Substitutions in an antibody Fv against a DUF4019 domain-containing protein

The target was the DUF4019 domain-containing protein from Desulfomicrobium orale: MFLFSFAHSEQKTNDMQIFTANEWLFLIDNGEYGKSWERTSAYFKEAVTEQSWILTLNGFRKPLGKVIQRRMDKMEQVDSLPGAPDGKYTVVTFSTTFEKKEAAIETLTFVLDKDKTWKAAGYFVK

The starting Fv, with VH and VL each numbered sequentially, was: VH: QVQLVQSGAEVKKPGASVKVSCKASGYNIAYKWIGWFRQAPGQGLEWIGDILPGYGRTNYNEIFKGKATMTADTSTNTAYMELSSLRSEDTAVYYCSRVGFGGYLDYWGQGTLVTVSS VL: DIQMTQRPDSLSASVGDRVTMSCKSSQSLLHKALQIELLTWYQQKPGQPPKLLIYWADTRGSGVPDRFSGSGSGTDFTFTISSLQPEDIATYYCQNWQKKRITFGQGTKVEIK

Predicted structure:
Amino acid sequence: MFLFSFAHSEQKTNDMQIFTANEWLFLIDNGEYGKSWERTSAYFKEAVTEQSWILTLNGFRKPLGKVIQRRMDKMEQVDSLPGAPDGKYTVVTFSTTFEKKEAAIETLTFVLDKDKTWKAAGYFVK
Amino acid sequence: QVQLVQSGAEVKKPGASVKVSCKASGYNIAYKWIGWFRQAPGQGLEWIGDILPGYGRTNYNEIFKGKATMTADTSTNTAYMELSSLRSEDTAVYYCSRVGFGGYLDYWGQGTLVTVSS
Amino acid sequence: DIQMTQRPDSLSASVGDRVTMSCKSSQSLLHKALQIELLTWYQQKPGQPPKLLIYWADTRGSGVPDRFSGSGSGTDFTFTISSLQPEDIATYYCQNWQKKRITFGQGTKVEIK
Repeated sequence: MFLFSFAHSEQKTNDMQIFTANEWLFLIDNGEYGKSWERTSAYFKEAVTEQSWILTLNGFRKPLGKVIQRRMDKMEQVDSLPGAPDGKYTVVTFSTTFEKKEAAIETLTFVLDKDKTWKAAGYFVK
Repeated sequence: QVQLVQSGAEVKKPGASVKVSCKASGYNIAYKWIGWFRQAPGQGLEWIGDILPGYGRTNYNEIFKGKATMTADTSTNTAYMELSSLRSEDTAVYYCSRVGFGGYLDYWGQGTLVTVSS
Repeated sequence: DIQMTQRPDSLSASVGDRVTMSCKSSQSLLHKALQIELLTWYQQKPGQPPKLLIYWADTRGSGVPDRFSGSGSGTDFTFTISSLQPEDIATYYCQNWQKKRITFGQGTKVEIK
């Protein structure tokens, strides 16, 4: 009874975080880099200006071209990330094929912000 | 351009204290971790601790707890590290550095030589 | 605590030689959630602060020449200078971040001979 209710609640929460990640990727995939910055946490906005973020994505993401295939591999919550403040973070990884890069791994990070919503906190591709 | 400029060399007697400053330019120290390190003559690098000034957060190497105190003044964009109860073994060059995502140290101060002698 | 051991302690090579050195950690440096290796390489010349060369085990820092590269995973990492230049005389350090602690290897000194 309690376990069934808690398990259902966890799945619903995970679905919303996955939706949030895919929504953010949609902005990045379509070159909406300024809008992607608007979705970032308060900490991220203080540490990284919108212009710096746009330049960063123009440098590493834009040359990769369009997404051919993308599959979510893993979603994991952690209490810290190296070089970031302590907090509740969600890390989402995707196996992605881009036009100009095969077998890439996209890593997105989200933090539970002051307003109790999940905000984007990082994106990189290996 | 990011730059970290440290205070000048210090000569101290055993038992004294020293406070080393690290003034940043080209970014706001409130939002980035700053690490403190030392290097004794002919030796490797040793982590003292790090501070996130705008959030009042610190991590200390256990061997420096009670000996080192890290502070910052965000209005002057300056971080500080104070060592107390100095001993001759504390003679070293002390560095500040900015911590990047993943824990790497992308910009370094020029170093501050602290000499502890009778 | 994580122990970091670099090999060799020192080496001597000629200009143009390929130089390799290793860094071994007592525990895996893989951040499982981020899927990055928390291993960094620095160059330090006498009288100067360290300079960042390679982060995340294999990513060159800004402005770092192509002759510097890093590889490895888990506990075993390698740093390579593909063609040694006179200005590469320095001590090279590996460094990790794990569990809110920063640790350096003891260094590898590179000389021209």

All structures and binding effects described here were predicted by computation, and none was measured.

1. VH Gly103Glu, in CDR-H3, gave a large predicted loss. The glycine had lightly brushed Pro82 and Gly83 in a target loop, and with glutamate there the Fv could not be placed reliably on the target. Glycine has no side chain, so the site may have had little room for a long, charged one. The starting sequence remained the working design.

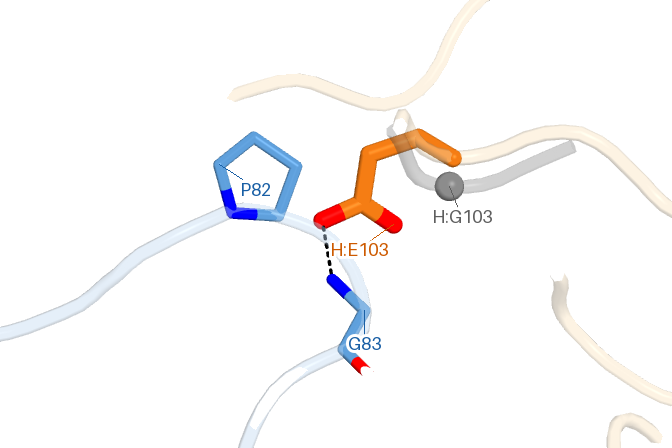
VH Gly103Glu is shown with the old residue in gray, the new one in orange, and target Pro82 and Gly83 in blue. Throughout, dashed lines are the polar contacts of just the one model drawn; the text counts only contacts that most of the models share.

2. The candidate with VL Leu34Tyr, in CDR-L1, scored far below the working design and was dropped. Leucine had nestled against a hydrophobic patch formed by target loop residues Leu81 and Pro82 and strand residues Val91 and Phe124. Tyrosine yielded no dependable model of the complex. Its larger ring and polar hydroxyl probably suited this patch less well than a compact aliphatic side chain.

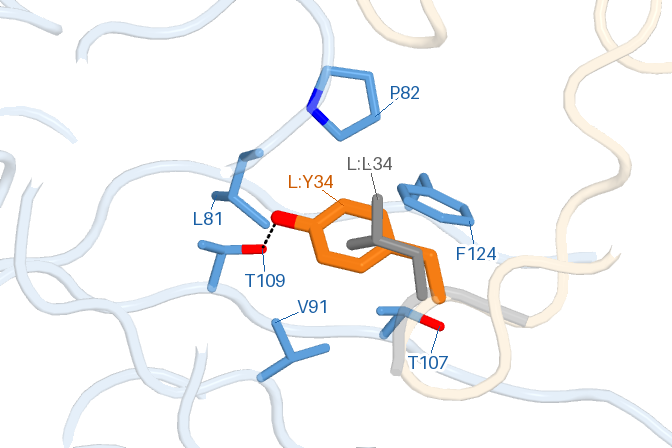
VL Leu34Tyr is shown with target Leu81, Pro82, Val91 and Phe124.

3. VH Gly103Arg was predicted to diminish binding and was not kept. Arginine rested against target Pro82, which glycine had only grazed, and VH Phe101 also gained contact with that proline. The added packing did not account for the loss. Since side chains of either charge fared poorly here, the position probably depended on glycine's small size or backbone freedom.

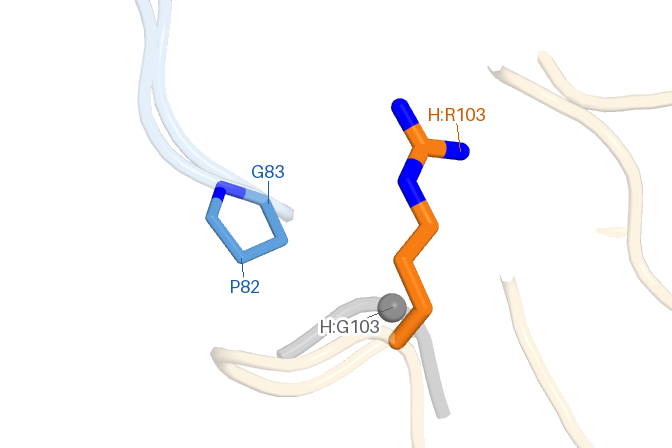
VH Gly103Arg appears beside target Pro82 and Gly83.

4. With VL Gln35Arg, in CDR-L1, the candidate was predicted to bind more tightly and became the working design. Glutamine had made no lasting contact, whereas arginine formed a salt bridge with target Asp73 and lay against strand residues Thr93 and Ile105. VL Trp56 also gained a backbone hydrogen bond to target Lys126. Arginine likely suited this surface because its long stem could cover the strands while its positive tip reached the acid.

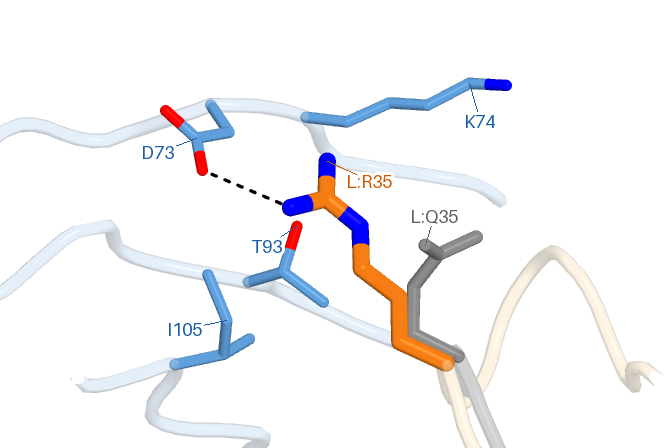
VL Gln35Arg is drawn with target Asp73, Lys74, Thr93 and Ile105.

5. VL Ala33Ser, in CDR-L1, left predicted binding essentially unchanged. Alanine had skimmed target Glu76, Val91 and Thr93, while serine hydrogen-bonded to Glu76 and packed against Val91. The new bond may only have repaid the cost of taking the polar groups out of water. Alanine stayed.

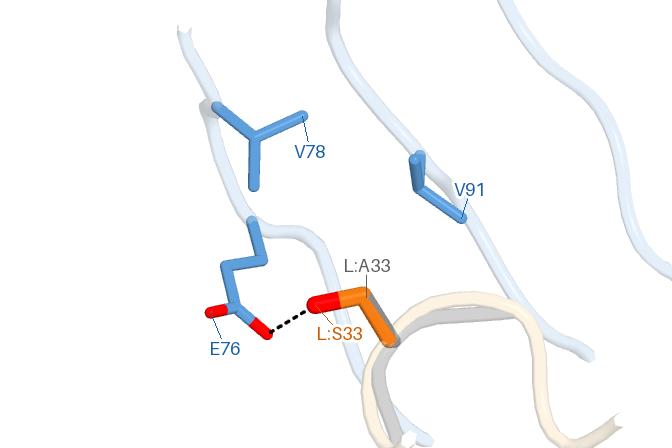
VL Ala33Ser appears with target Glu76, Val78 and Val91.

6. Combining VH Asn28Asp and Tyr55Phe with VL Leu34Asn and Arg35Asn produced a far poorer predicted binder, which was discarded. Beforehand, VH Asn28 had grazed target Glu46, and VH Tyr55 had leaned on target Pro85. VL Leu34 had covered the hydrophobic patch, with a backbone hydrogen bond to target Thr107, and VL Arg35 had paired with target Asp73. No trustworthy bound arrangement emerged afterward. Short, polar asparagines seemed ill suited to either VL role, although no substitution was isolated.

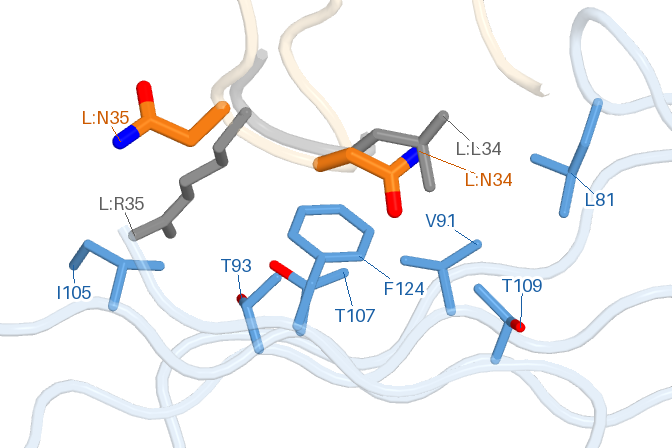
VL Leu34Asn and Arg35Asn are overlaid on the earlier design's pose, with target Leu81, Val91, Thr93, Ile105 and Phe124.

7. VH Arg57Glu, in CDR-H2, was predicted to boost binding and entered the working design. Arginine had formed a salt bridge with target Asp86. Glutamate instead packed against that residue and hydrogen-bonded to its backbone, bringing like charges close together. These contacts did not readily explain the gain. Possibly VL Lys100, which also paired with Asp86, softened the repulsion enough for the backbone bond to pay off.

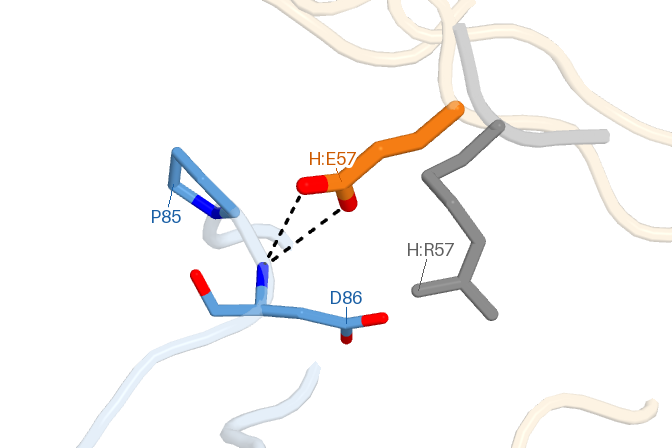
VH Arg57Glu is shown beside target Pro85 and Asp86.

8. The candidate carrying VL Lys32Asn, in CDR-L1, scored about level with the working design. Lysine had held no persistent contact, and asparagine only just reached target Glu76. Apparently little was given up or gained at this edge of the interface, and lysine was retained.

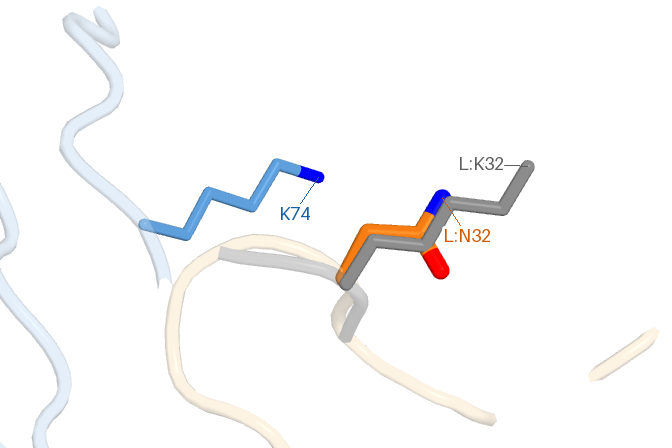
VL Lys32Asn is drawn with target Lys74.

9. VL Lys100Leu, in CDR-L3, brought a large predicted loss and was rejected. Lysine had formed a salt bridge with target Asp86, which leucine could not supply, and the candidate's placement on the target became uncertain. The positive charge may have been especially valuable with VH Glu57 now sitting near the same aspartate.

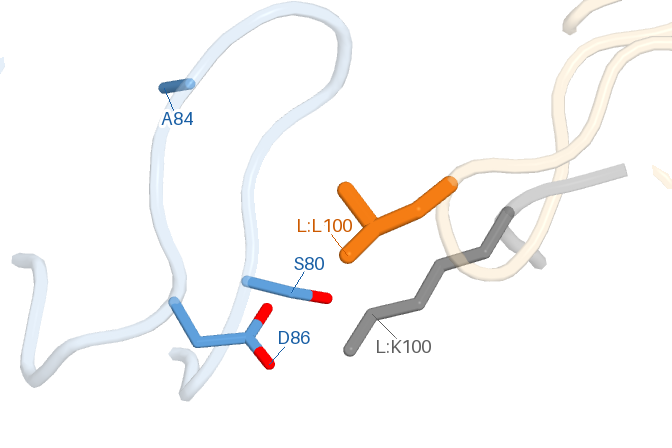
VL Lys100Leu appears with target Ser80, Ala84 and Asp86.

10. A candidate with VH Leu52Glu and Gly103Glu plus VL Leu34Trp and Arg35Gly was predicted to bind far more weakly and was set aside. The substitutions replaced the VH leucine on target Pro85, the VH glycine beside target Pro82, the VL leucine on the hydrophobic patch and the VL arginine paired with target Asp73. The new complex could not be modelled with confidence. VH Gly103Glu had been very unfavorable alone in the starting design and might have sufficed, so the share of the others remained unknown.

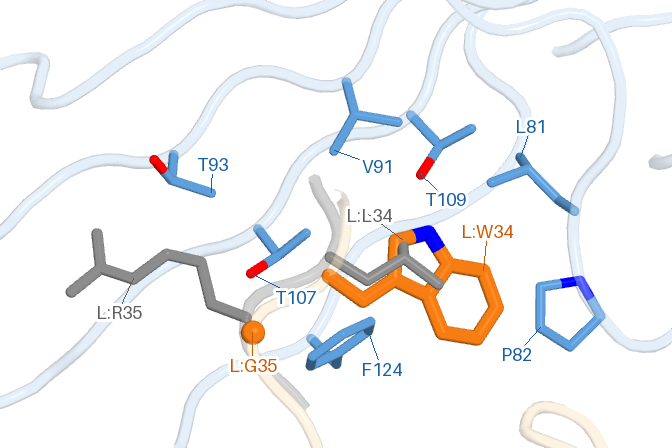
VL Leu34Trp and Arg35Gly are shown with target Leu81, Pro82, Val91, Thr93 and Phe124.

11. Together, VH Tyr55Glu and Phe101His and VL Ala33Pro and Arg35Asp were predicted to diminish binding sharply, and none was kept. VH Glu55 lost the tyrosine's packing against target Tyr43 and Pro85. VH His101 gave up target Leu81 and Phe124 for faint contact with Tyr43, Ala47 and Pro82. VL Pro33 still met target Glu76 but traded Val91 for Val78. VL Asp35 made a backbone hydrogen bond to target Lys126 in place of arginine's salt bridge and packing. Elsewhere, VH Tyr31 lost its hydrogen bond to target Glu46 and its contact with Ala47, and VH Trp33 left target Gly83. This suggested a broad loosening that could not be assigned to one substitution.

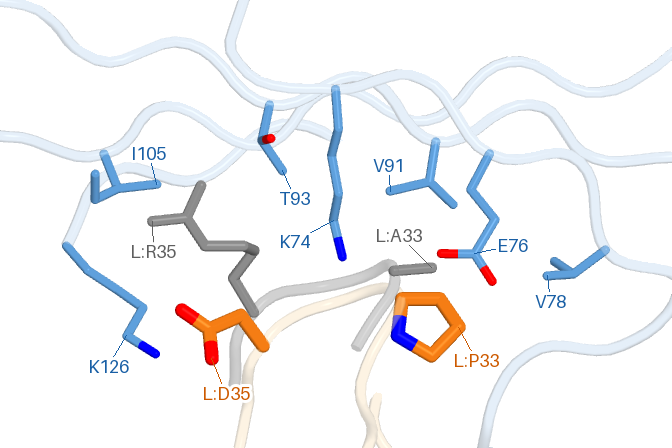
VL Ala33Pro and Arg35Asp are drawn with target Glu76, Val78, Val91, Thr93, Ile105 and Lys126.

12. With VH Tyr55Arg and Phe101Trp and VL His31Phe and Leu38Tyr, the candidate scored far below the working design and went no further. VH Arg55 kept target Pro85, lost Tyr43 and hydrogen-bonded to the Asp86 backbone. VH Trp101 merely skimmed target Pro82, Gly83 and Ala121, losing the packing against Leu81 and Phe124. Both new VL rings retained contact with target Pro82, and VL Phe31 added target Leu81. However, Pro82 lost its backbone hydrogen bond with VH Gly102 and its packing with VL Leu34. The larger rings may jointly have crowded the target loop.

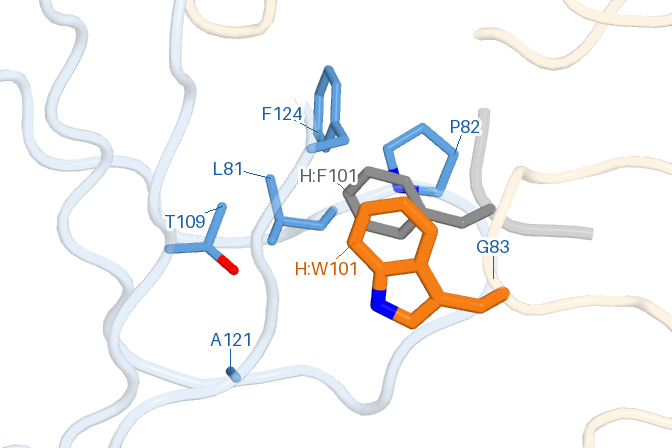
VH Phe101Trp appears with target Leu81, Pro82, Gly83, Ala121 and Phe124.

13. VH Tyr31Glu and Tyr55Leu, made alongside VL Leu38Asp and Asp58Gly, gave a much poorer predicted binder and were not adopted. VH Tyr31 had packed against target helix residues Tyr43, Glu46 and Ala47, with hydrogen bonds to Tyr43 and Glu46. VH Tyr55 had rested on target Tyr43 and Pro85, VL Leu38 had met target Pro82, and VL Asp58 had paired with target Lys126. No reliable bound structure was obtained for the candidate. Removing nonpolar surface and a salt bridge at once plausibly caused the loss, but the individual effects were not separable.

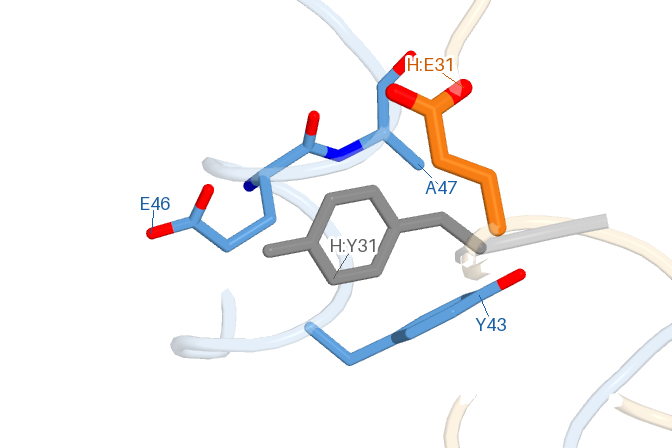
VH Tyr31Glu is superimposed on the earlier design's pose, with target Tyr43, Glu46 and Ala47.

14. VH Leu52Ile, in CDR-H2, made no appreciable difference to predicted binding. Both isomers packed against target Pro85, suggesting that this contact called for a nonpolar side chain without being particular about its branching. The working design kept leucine.

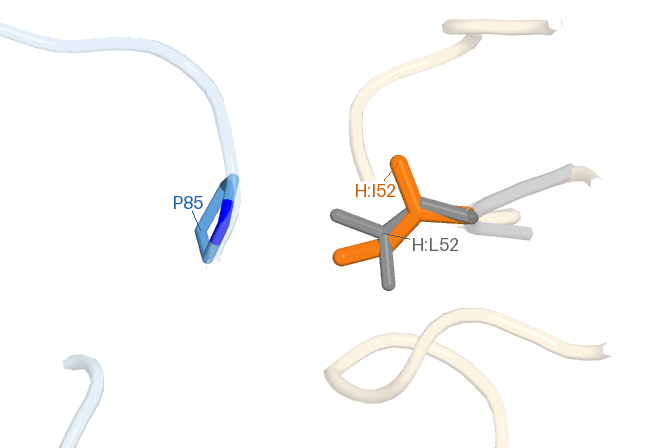
VH Leu52Ile is shown beside target Pro85.

15. The combination of VH Ile29Val and Gly100Ala with VL Thr59Asp and Lys99Asp yielded a predicted gain, and all four were carried forward. In CDR-L2, VL Asp59 turned threonine's glancing contact with target Lys126 into a salt bridge. VH Ala100, like the glycine, only brushed target Pro82 and Gly83, while VH position 29 and VL position 99 made no sustained contact before or after. In addition, VH Phe101 gained packing against target Ala84, and VL Ile36 against target Lys126. The new charge pair was a plausible contributor, but no candidate tested it alone.

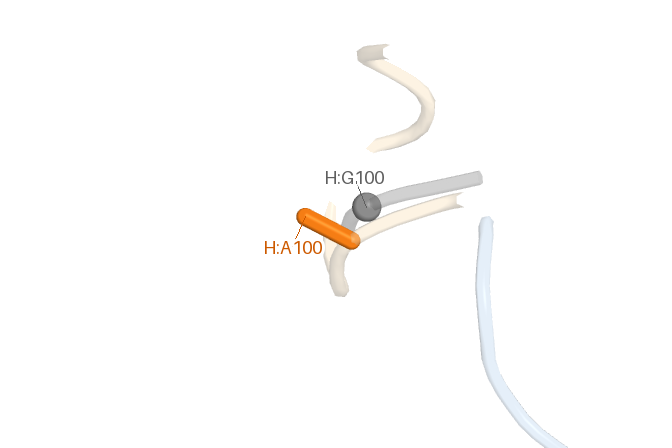
VH Gly100Ala is shown with no target residue near enough to be drawn.

16. VL Lys32Asn, applied to the updated working design, was neutral for predicted binding. Lysine now grazed target Lys74 and Glu76, and asparagine made a backbone hydrogen bond to Lys74. As in candidate 5, an extra polar bond seemed to offer little over contact with water. The substitution was left out.

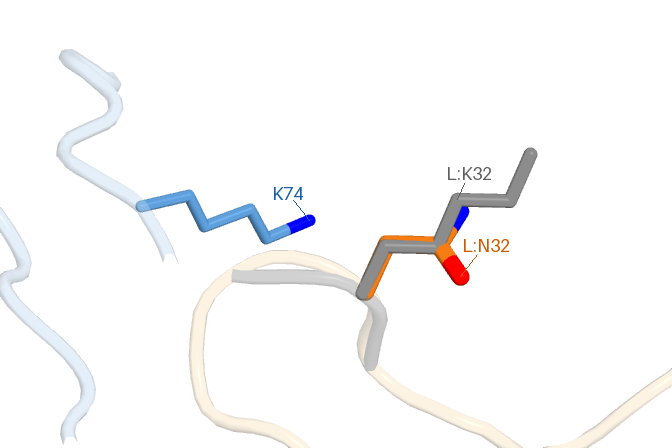
VL Lys32Asn appears beside target Lys74.

17. The candidate with VH Ile34Thr, in CDR-H1, scored on a par with the working design. Neither side chain engaged the target consistently, which probably explained why the smaller, more polar residue mattered so little. Isoleucine remained.

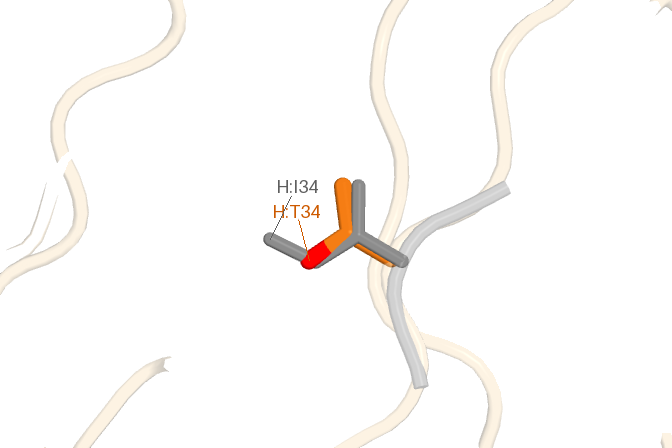
VH Ile34Thr is drawn without target residues, as none lay close enough.

The best design overall was candidate 15, which was predicted to bind far more tightly than the start and had a confidently modelled interface. It carried VH Ile29Val, Arg57Glu and Gly100Ala, and VL Gln35Arg, Thr59Asp and Lys99Asp: VH: QVQLVQSGAEVKKPGASVKVSCKASGYNVAYKWIGWFRQAPGQGLEWIGDILPGYGETNYNEIFKGKATMTADTSTNTAYMELSSLRSEDTAVYYCSRVAFGGYLDYWGQGTLVTVSS VL: DIQMTQRPDSLSASVGDRVTMSCKSSQSLLHKALRIELLTWYQQKPGQPPKLLIYWADDRGSGVPDRFSGSGSGTDFTFTISSLQPEDIATYYCQNWQDKRITFGQGTKVEIK

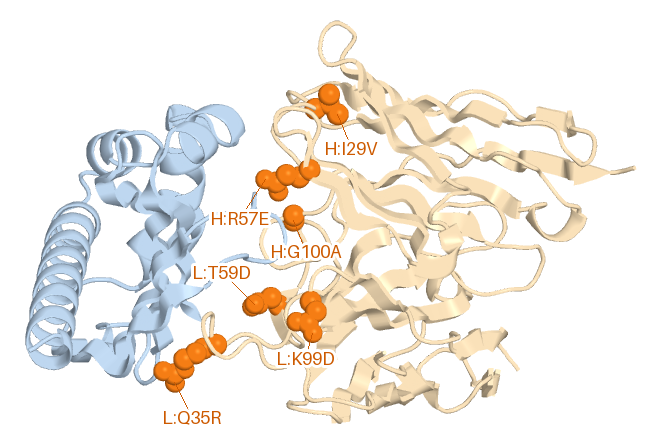
The whole final complex is shown with the target in pale blue, the binder in pale orange and the side chains that differ from the start as orange spheres.

The predictions favored a binder that fitted closely around the target loop from Leu81 to Asp86. VL Leu34 and VH Phe101 supplied hydrophobic side chains for target Leu81 and Phe124, with VL Ile36 and Trp56 also covering Phe124. VL His31, Leu38 and Trp97 surrounded target Pro82, whose backbone bonded to VH Gly102. VH Trp33 met target Gly83 and Ala84, and either leucine or isoleucine at VH 52 served for target Pro85. Tyrosines at VH 31 and 55 extended the interface onto the target's helical residues.

Around that core, the predictions favored arginine at VL 35 for target Asp73, lysine at VL 100 for target Asp86 and, on evidence from combined substitutions only, aspartates at VL 58 and 59 for target Lys126. Glutamate was preferred to arginine at VH 57 despite the neighboring acid, while extra hydrogen bonds from VL 32 or 33 added little. The predictions argued against long, charged side chains in place of VH Gly103, a bulky ring at VL 34 and a nonpolar replacement for VL Lys100. They also disfavored every candidate that replaced several established contact residues at once.